The binder covers a surface formed by helices and adjoining loops on a Cro/CI family transcriptional regulator from Pseudomonadota. The binder is a nanobody, and all three of its complementarity-determining regions (CDRs) reach the target. All structures and binding effects described here are computed predictions, not experimental results.

Target sequence: MKELIAYLNQLEPDQRVDFCTRCGTSVGYIRKASSIGQRLGESLCINIERESNQLIRCETLRPDVDWGYIRNTAA

Starting design: QVQLQESGGGLVQPGSSLRLSCAASGFTFDKYFMHWVRQAPGKGPEWVSSIMGVLGLSNYATSVKGRFSISRDNPSKTLYLQMNSLRPEDSAVYYCAASKAITRYTRYGSFDYRGQGTQVTVSS

Predicted complex (target, then binder):
């Protein structure tokens, strides 16, 4: 989460809104989730990785999920 | 006024290493994503690598993963590219670039600022 918060803080406010909208979420949701230690859903993690051009990785956001298995068993 | 000035290019043999530098001025360096882009003669620009303003998170084009390493020094406002195991197909003009955000156009070579480039030639 600290990596995602740093990524957001680097952006200007309008660019934060644009990024979160492209991920299907909001700036408020992400900051709240970080504040209370709430884990992000897997689909949101995928969107964050895509929209950040892989600077923020799913493995960083949800280390408890076996992303390596998922990436290697594509349908 | 924004300036990005690359240096460190040269003529080297295959398998050699080079370290590129990019001196930045005229903008808040640590607020910008920094990038390396290269362009070979007769080809379009190719994105090489990007690095976030803090924490050093980075990503690389598949063609250079494991051989190239991007880094930045925010106090000195300098971006680096360590290029190892150089191949003839790495020959290009290498450009330093900066952007305020990652957009759908960033990986296609659209940046807020770009330097003049430094030539890297890998030839036996």
């Amino acid at each position: 989460m600290k990596e995602l918060i740093a990524y957001l803080n680097q952006l200007e406010p309008d660019q934060r809104v644009d990024f979160c909208t492209r991920c299907g979420t909001s700036v408020g949701y992400i900051r709240k989730a970080s504040s209370i230690g709430q884990r992000l859903g897997e689909s949101l993690c995928i969107n964050i990785e895509r929209e950040s051009n892989q600077l923020i990785r799913c493995e960083t956001l949800r280390p408890d999920v076996d992303w390596g298995y998922i990436r290697n068993t594509a349908a | 006024q924004v300036q990005l000035q690359e240096s460190g290019g040269g003529l080297v043999q295959p398998g050699s290493s080079l370290r590129l530098s990019c001196a930045a001025s005229g903008f808040t360096f640590d607020k910008y994503f920094m990038h390396w882009v290269r362009q070979a003669p007769g080809k379009g620009p190719e994105w090489v690598s990007s690095i976030m303003g803090v924490l050093g998170l980075s990503n690389y084009a598949t063609s250079v993963k494991g051989r190239f390493s991007i880094s930045r020094d925010n106090p000195s406002k300098t971006l680096y590219l360590q290029m190892n195991s150089l191949r003839p197909e790495d020959s290009a003009v290498y450009y330093c670039a900066a952007s305020k955000a990652i957009t759908r156009y960033t990986r296609y070579g659209s940046f807020d600022y770009r330097g003049q480039g430094t030539q890297v030639t890998v030839s036996s």

Residues are numbered sequentially along each chain, without an antibody numbering scheme. Substitutions are always in the binder, and target residues are labelled as such. Each trial is built on, and compared with, the best design so far; its substitutions are carried forward only where stated.

## Trial 1

F33L changes a CDR1 ring that rests against target Y7, Q10, L11 and L55, and A101G removes a CDR3 methyl group beside target Q15. The variant is predicted to bind far worse than the starting design. It cannot be placed reliably on the target, plausibly because both substitutions remove packing surface.

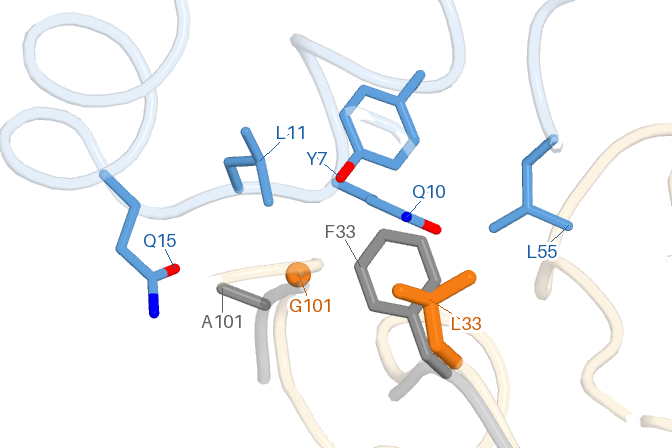
F33L and A101G, with old side chains in gray, new ones in orange, and target Y7, Q10, L11, Q15 and L55 in blue. Each close-up shows one of several predicted models, with close polar atoms joined by dashes; the description keeps to bonds found in a majority of the models.

## Trial 2

M52I replaces a CDR2 methionine lying on target A6 and Y7, while R107M replaces a CDR3 arginine that grazes target N53. The pair ranks far worse. No dependable binding geometry emerges, so contacts cannot show which substitution is responsible.

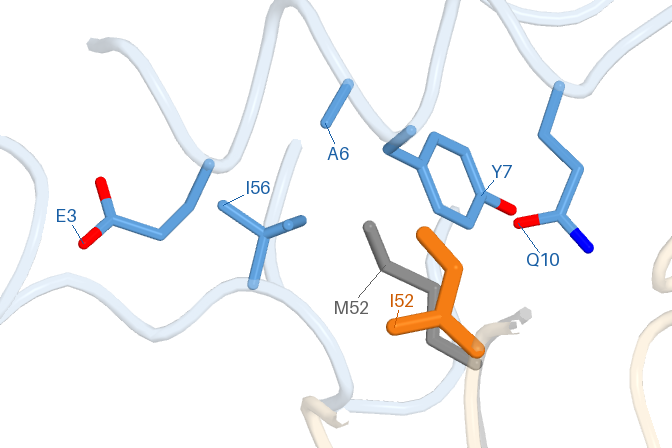
M52I with target E3, A6, Y7, Q10 and I56.

## Trial 3

M52I is now paired with Y32N in CDR1. The methionine contacts target A6 and Y7, and the tyrosine's backbone hydrogen-bonds to target Q10. The combination is predicted to be deleterious. I52 meets target Y7 and Q10, while the backbones at binder positions 31 and 32 lose their bonds to that glutamine, a likely source of the penalty.

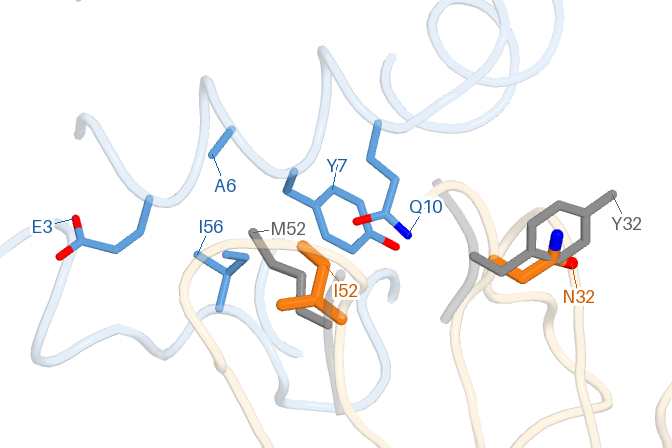
M52I and Y32N near target A6, Y7 and Q10.

## Trial 4

N59S shortens a CDR2 side chain bonded to the backbone of target N53, and I102F enlarges a CDR3 residue touching target Y7, N53 and L55. This design is predicted to bind better, and both substitutions are kept.

S59 preserves the bond and adds contact with target Q54. F102 still touches target N53 and L55, and its backbone bonds to target Y7. Binder T103 gains contact with target L11 and a backbone bond to target N53, although binder R104 approaches the like-charged target R50. The added hydrogen bonding may explain the gain, which cannot be assigned to either substitution alone.

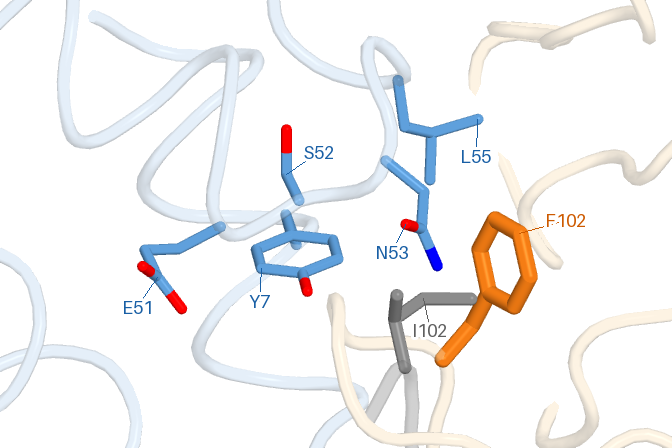
I102F with target Y7, E51, S52, N53 and L55.

## Trial 5

M52F puts a ring in place of the flexible chain covering target A6 and Y7. It is predicted to destabilize the complex strongly. F52 keeps those contacts and reaches target Q10, but binder Y32 and G53 lose their backbone bonds to that residue, and binder K100 loses its salt bridge to target E12. The rigid ring probably crowds the glutamine's surroundings.

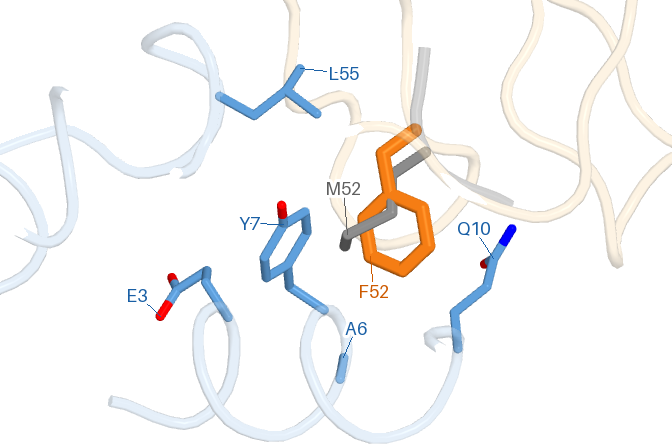
M52F beside target A6, Y7 and Q10.

## Trial 6

G53A and S59N alter CDR2 residues hydrogen-bonded to target Q10 and N53, respectively. R104F replaces a CDR3 arginine that lies against target R50 and forms a salt bridge with target E51. The result ranks worse. The hydrogen bonds persist and F104 retains the packing, so losing the salt bridge may outweigh relief from repulsion by target R50, though the CDR2 changes could also contribute.

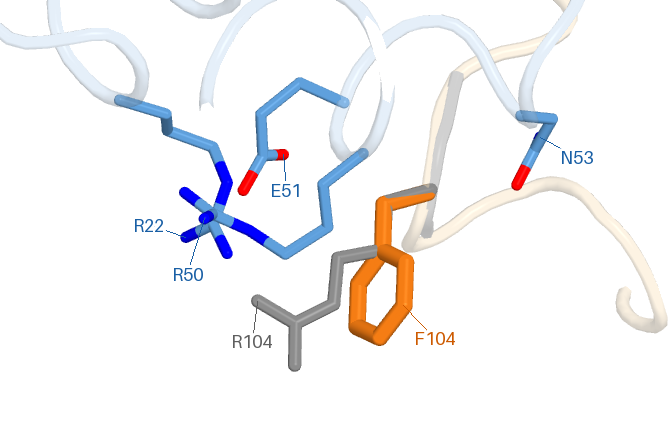
R104F with target R22, R50, E51 and N53.

## Trial 7

Y32S, F33N and L55E make three binder sites more polar. Y32 bonds through its backbone to target Q10, F33 covers target Y7, Q10, L11 and L55, and binder L55 touches target E3. Predicted binding is far worse.

S32 and E55 have no lasting contacts, and N33 retains only target L55. The nanobody shifts, bringing its framework W47 against target Q54 and R57 and losing bonds to target Q10 and N53. Lost aromatic packing and repulsion between E55 and target E3 are both plausible causes.

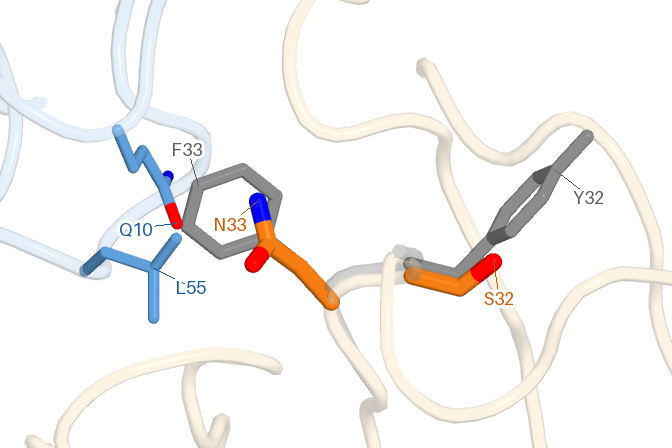
F33N and Y32S with target Q10 and L55, the old binder superimposed on the new pose.

## Trial 8

F102V trims the CDR3 residue that contacts target N53 and L55 and bonds through its backbone to target Y7. The substitution is predicted to be beneficial and is carried forward.

V102 keeps the bond and the contact with target L55. Binder W47 now meets target N53, and binder T103 exchanges target L11 and N53 for target R22, while binder R104 loses a backbone bond to target E51. A compact side chain seems to let neighbouring residues settle more favorably.

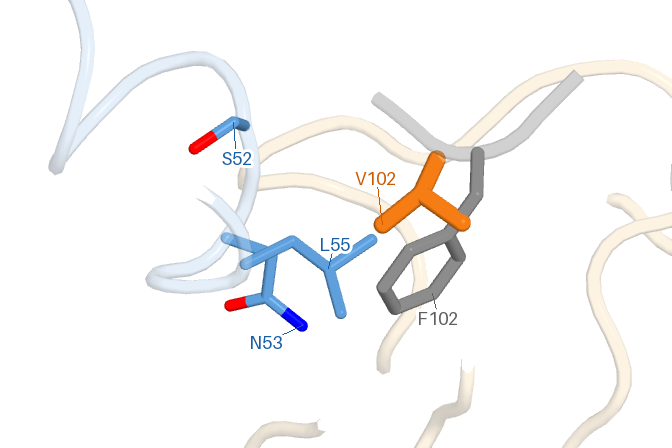
F102V beside target S52, N53 and L55.

## Trial 9

S59N, R104P and R107Y are combined. S59 engages target N53, Q54 and L55, R104 contacts target R50 and E51, and R107 skims target N53. Together the substitutions are predicted to be very harmful. Y107 rests on target N53, but P104 touches target E51 without a salt bridge, and binder V102 loses its bond to target Y7. Proline may constrain CDR3 unfavorably.

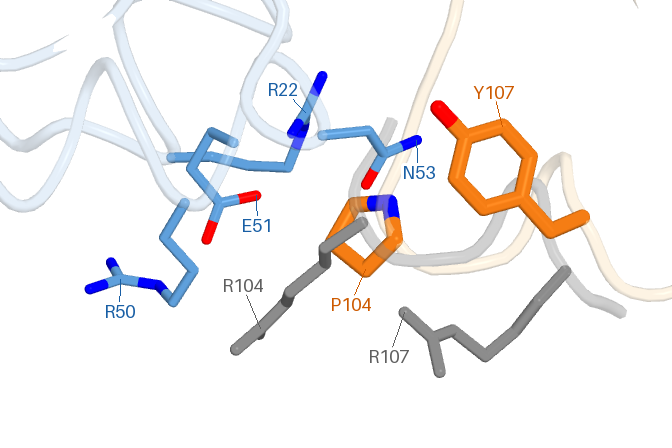
R104P and R107Y with target R22, R50, E51 and N53.

## Trial 10

M52V shortens the side chain over target A6 and Y7, A101Y enlarges the one at target Q15, and R107Y changes a marginal contact with target N53. The design ranks far worse.

Y101 nevertheless hydrogen-bonds to target D18 and R22 and to the backbone of target Q15 and F19, and Y107 bonds to the backbone of target N53. Meanwhile V52 leaves target A6, and backbone bonds from binder K31 to target Q10 and binder V102 to target Y7 disappear. The new bonds apparently cannot compensate for disturbing the existing interface.

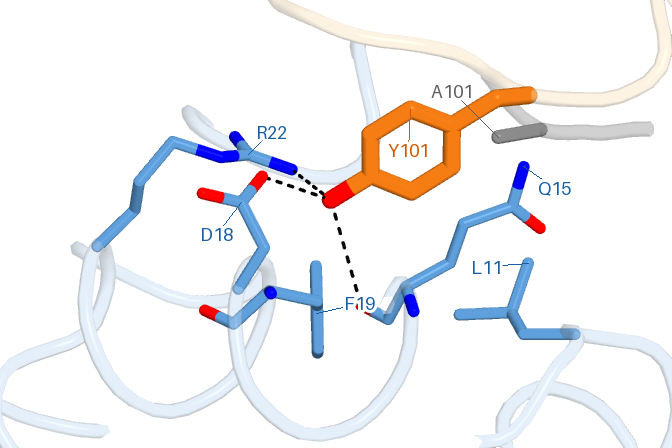
A101Y with target L11, Q15, D18, F19 and R22.

## Trial 11

L55G removes a CDR2 side chain lying on target E3 and A6, and S59N replaces the serine at target N53, Q54 and L55. The pair is predicted to bind far worse. N59 keeps the serine's partners, whereas G55 makes no stable contact and binder W47 leaves target N53. Lost leucine packing and a more flexible loop are likely contributors.

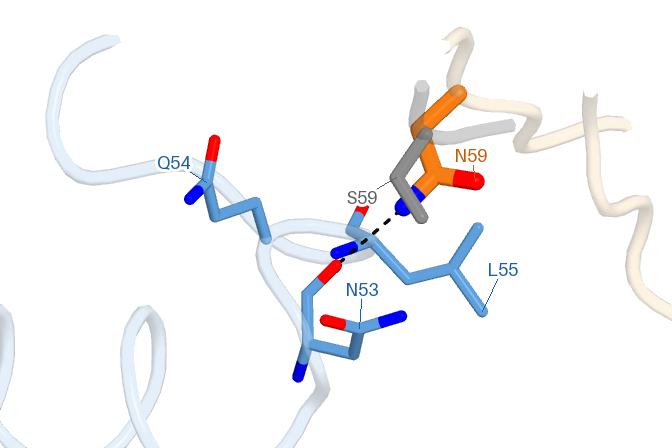
S59N beside target N53, Q54 and L55.

## Trial 12

T103Y enlarges the CDR3 residue touching target R22. It is predicted to be roughly neutral and is not kept. Y103 also lies against that arginine, and any benefit from its broader surface may be offset by lost backbone bonds to target Q10 and Y7 and lost packing against target E51.

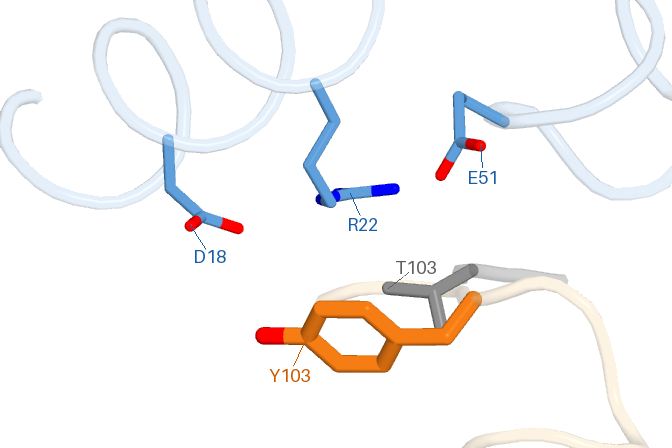
T103Y with target D18, R22 and E51.

## Trial 13

S59N is combined with V102I and S110E in CDR3. S59 contacts target N53, Q54 and L55, V102 engages target Y7 and L55, and S110 has no regular partner. The set is predicted to destabilize the complex. I102 keeps valine's contacts and E110 remains free, but N59 leaves target Q54, and packing elsewhere against target N53, R22 and R50 is lost. Extra bulk at positions 59 and 102 may loosen the fit.

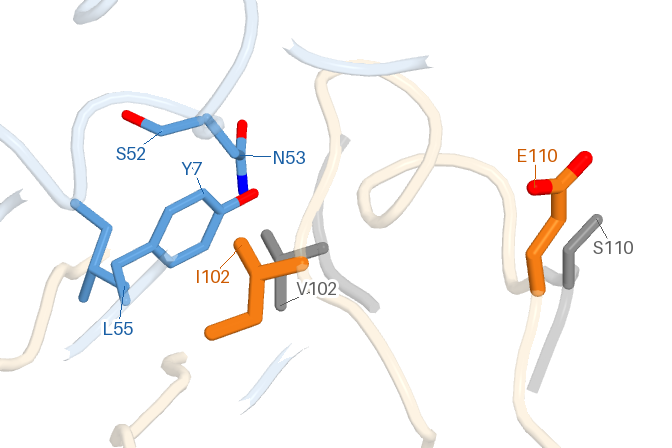
V102I and S110E with target Y7, S52, N53 and L55.

## Trial 14

G53S adds a side chain where the binder backbone bonds to target Q10, T103Y alters the contact with target R22, and Y108G removes a CDR3 ring with no persistent target contact. The design ranks better, and all three substitutions are retained.

S53 and Y103 keep their predecessors' partners. The backbone of binder V102 switches from target Y7 to target R22, and binder Y105 reaches target N53, while binder K31 loses its bond to target Q10 and binder L55 leaves target A6. Because T103Y alone is predicted to be neutral, the gain probably requires G53S, Y108G or both, perhaps through a reshaped CDR3.

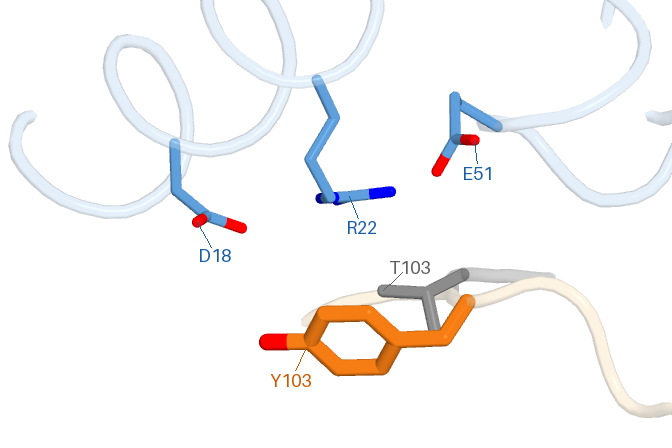
T103Y near target D18, R22 and E51.

## Trial 15

I51G and S58H change CDR2 residues that only brush the target, both at its L55 and S58 also at its Q54. The pair is predicted to be strongly deleterious. Those contacts remain marginal, yet binder Y32 and S53 lose their bonds to target Q10, as does binder V102 to target R22. The effect is probably indirect, through weaker support for the binding loops.

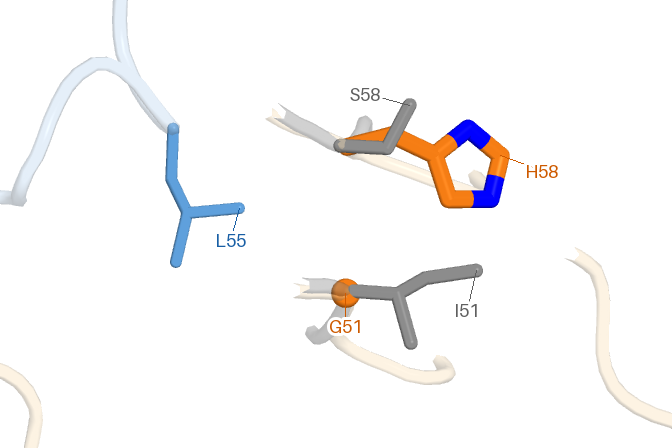
S58H and I51G with target L55.

## Trial 16

D30E lengthens a CDR1 residue at the fringe of target Q10, while S53G and S59N revert serines bonded to target Q10 and N53, respectively. This variant ranks far worse. Both bonds survive and E30 stays peripheral, but binder W47, A101 and V102 lose interactions with target N53, Q15 and R22, in that order. One or both serines may help position the wider interface.

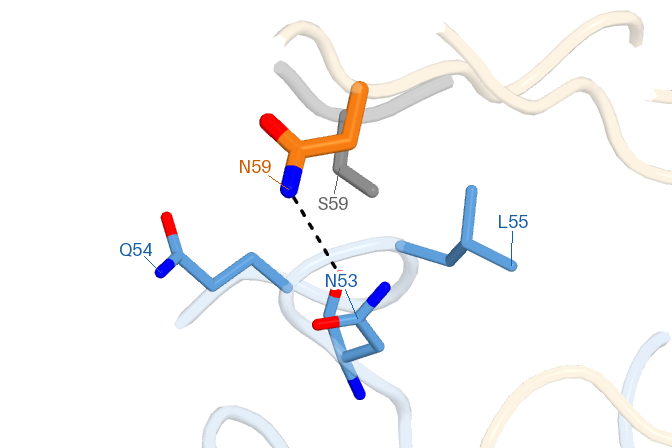
S59N with target N53, Q54 and L55.

## Trial 17

Y103Q replaces the ring lying against target R22. The substitution is predicted to be harmful. Q103 leaves the arginine and only grazes target N53, and the backbone bond from binder V102 to target R22 is lost. In this setting, tyrosine may hold the arginine in place for that bond.

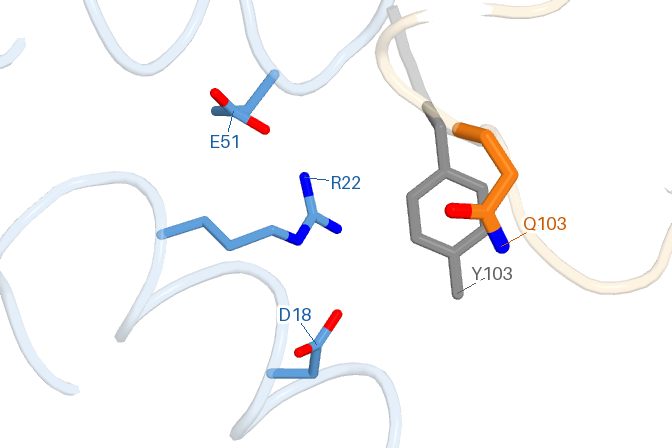
Y103Q with target D18, R22 and E51.

## Trial 18

V102Y enlarges the valine that sits against target S52, N53 and L55 and bonds through its backbone to target R22. The design is predicted to bind far worse. Y102 keeps only target N53 and L55, and binder W47, A101 and Y105 lose packing, although binder S53 gains a bond to target Q10. As with phenylalanine, the ring appears too bulky for the best fit.

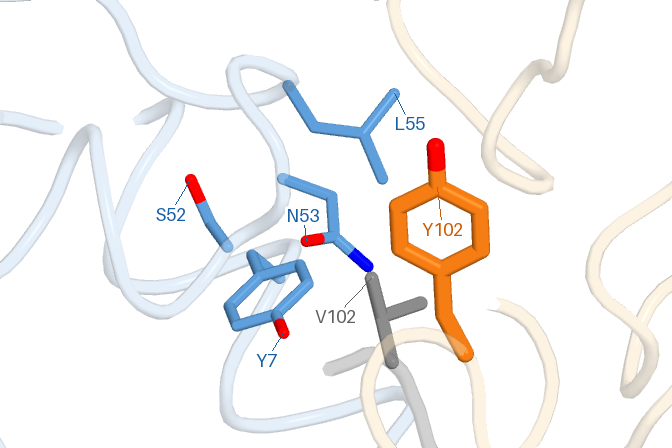
V102Y beside target Y7, S52, N53 and L55.

## Trial 19

S59Q lengthens the residue at target N53, Q54 and L55, and K100Q neutralizes the CDR3 lysine paired with target E12. A large destabilization of the complex is predicted. No reliable placement is found, so crowding at position 59 and loss of the salt bridge remain possible explanations only.

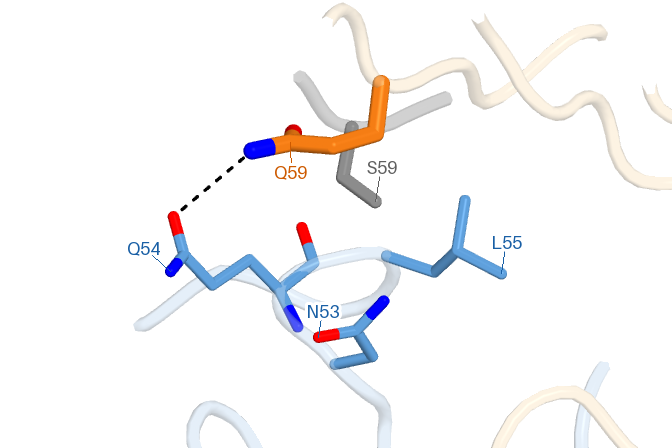
S59Q with target N53, Q54 and L55.

## What the predictions favor

The best design overall comes from trial 14 and carries G53S, N59S, I102V, T103Y and Y108G. It ranks far better than the starting design, and its interface is modelled with confidence.

Final design: QVQLQESGGGLVQPGSSLRLSCAASGFTFDKYFMHWVRQAPGKGPEWVSSIMSVLGLSSYATSVKGRFSISRDNPSKTLYLQMNSLRPEDSAVYYCAASKAVYRYTRGGSFDYRGQGTQVTVSS

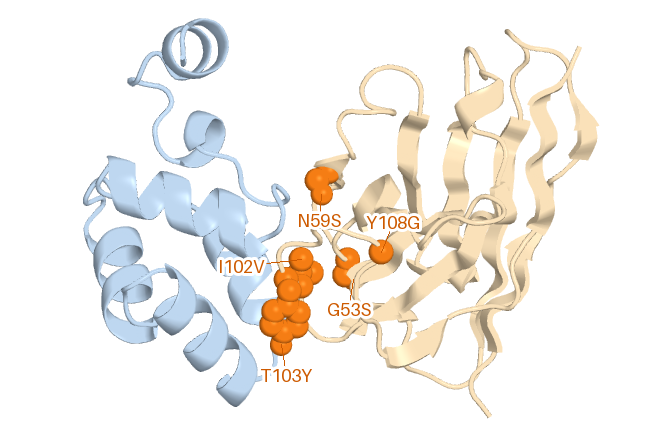
The final complex, with the target in pale blue, the binder in pale orange and side chains that differ from the start as orange spheres.

Around target A6, Y7 and Q10, the predictions favor an aromatic binder F33 and a flexible, nonpolar M52, with the backbones of binder Y32 and S53 bonding to the glutamine. Binder L55 and L57 cover target E3, and binder K100 supplies a positive charge for target E12. At the target loop containing N53, Q54 and L55, small binder residues are preferred: a hydrogen-bonding serine at 59 and a compact, hydrophobic valine at 102. Target R22 is better matched by tyrosine than by glutamine at binder position 103.

The predictions disfavor aromatic rings at binder positions 52 and 102. Less directly, since the evidence comes from combined substitutions, they argue against enlarging binder S59, replacing binder R104, or stripping hydrophobic side chains from binder positions 33, 51 and 55. They also give little reward for added contacts that come at the expense of the wider hydrogen-bond network around target Q10.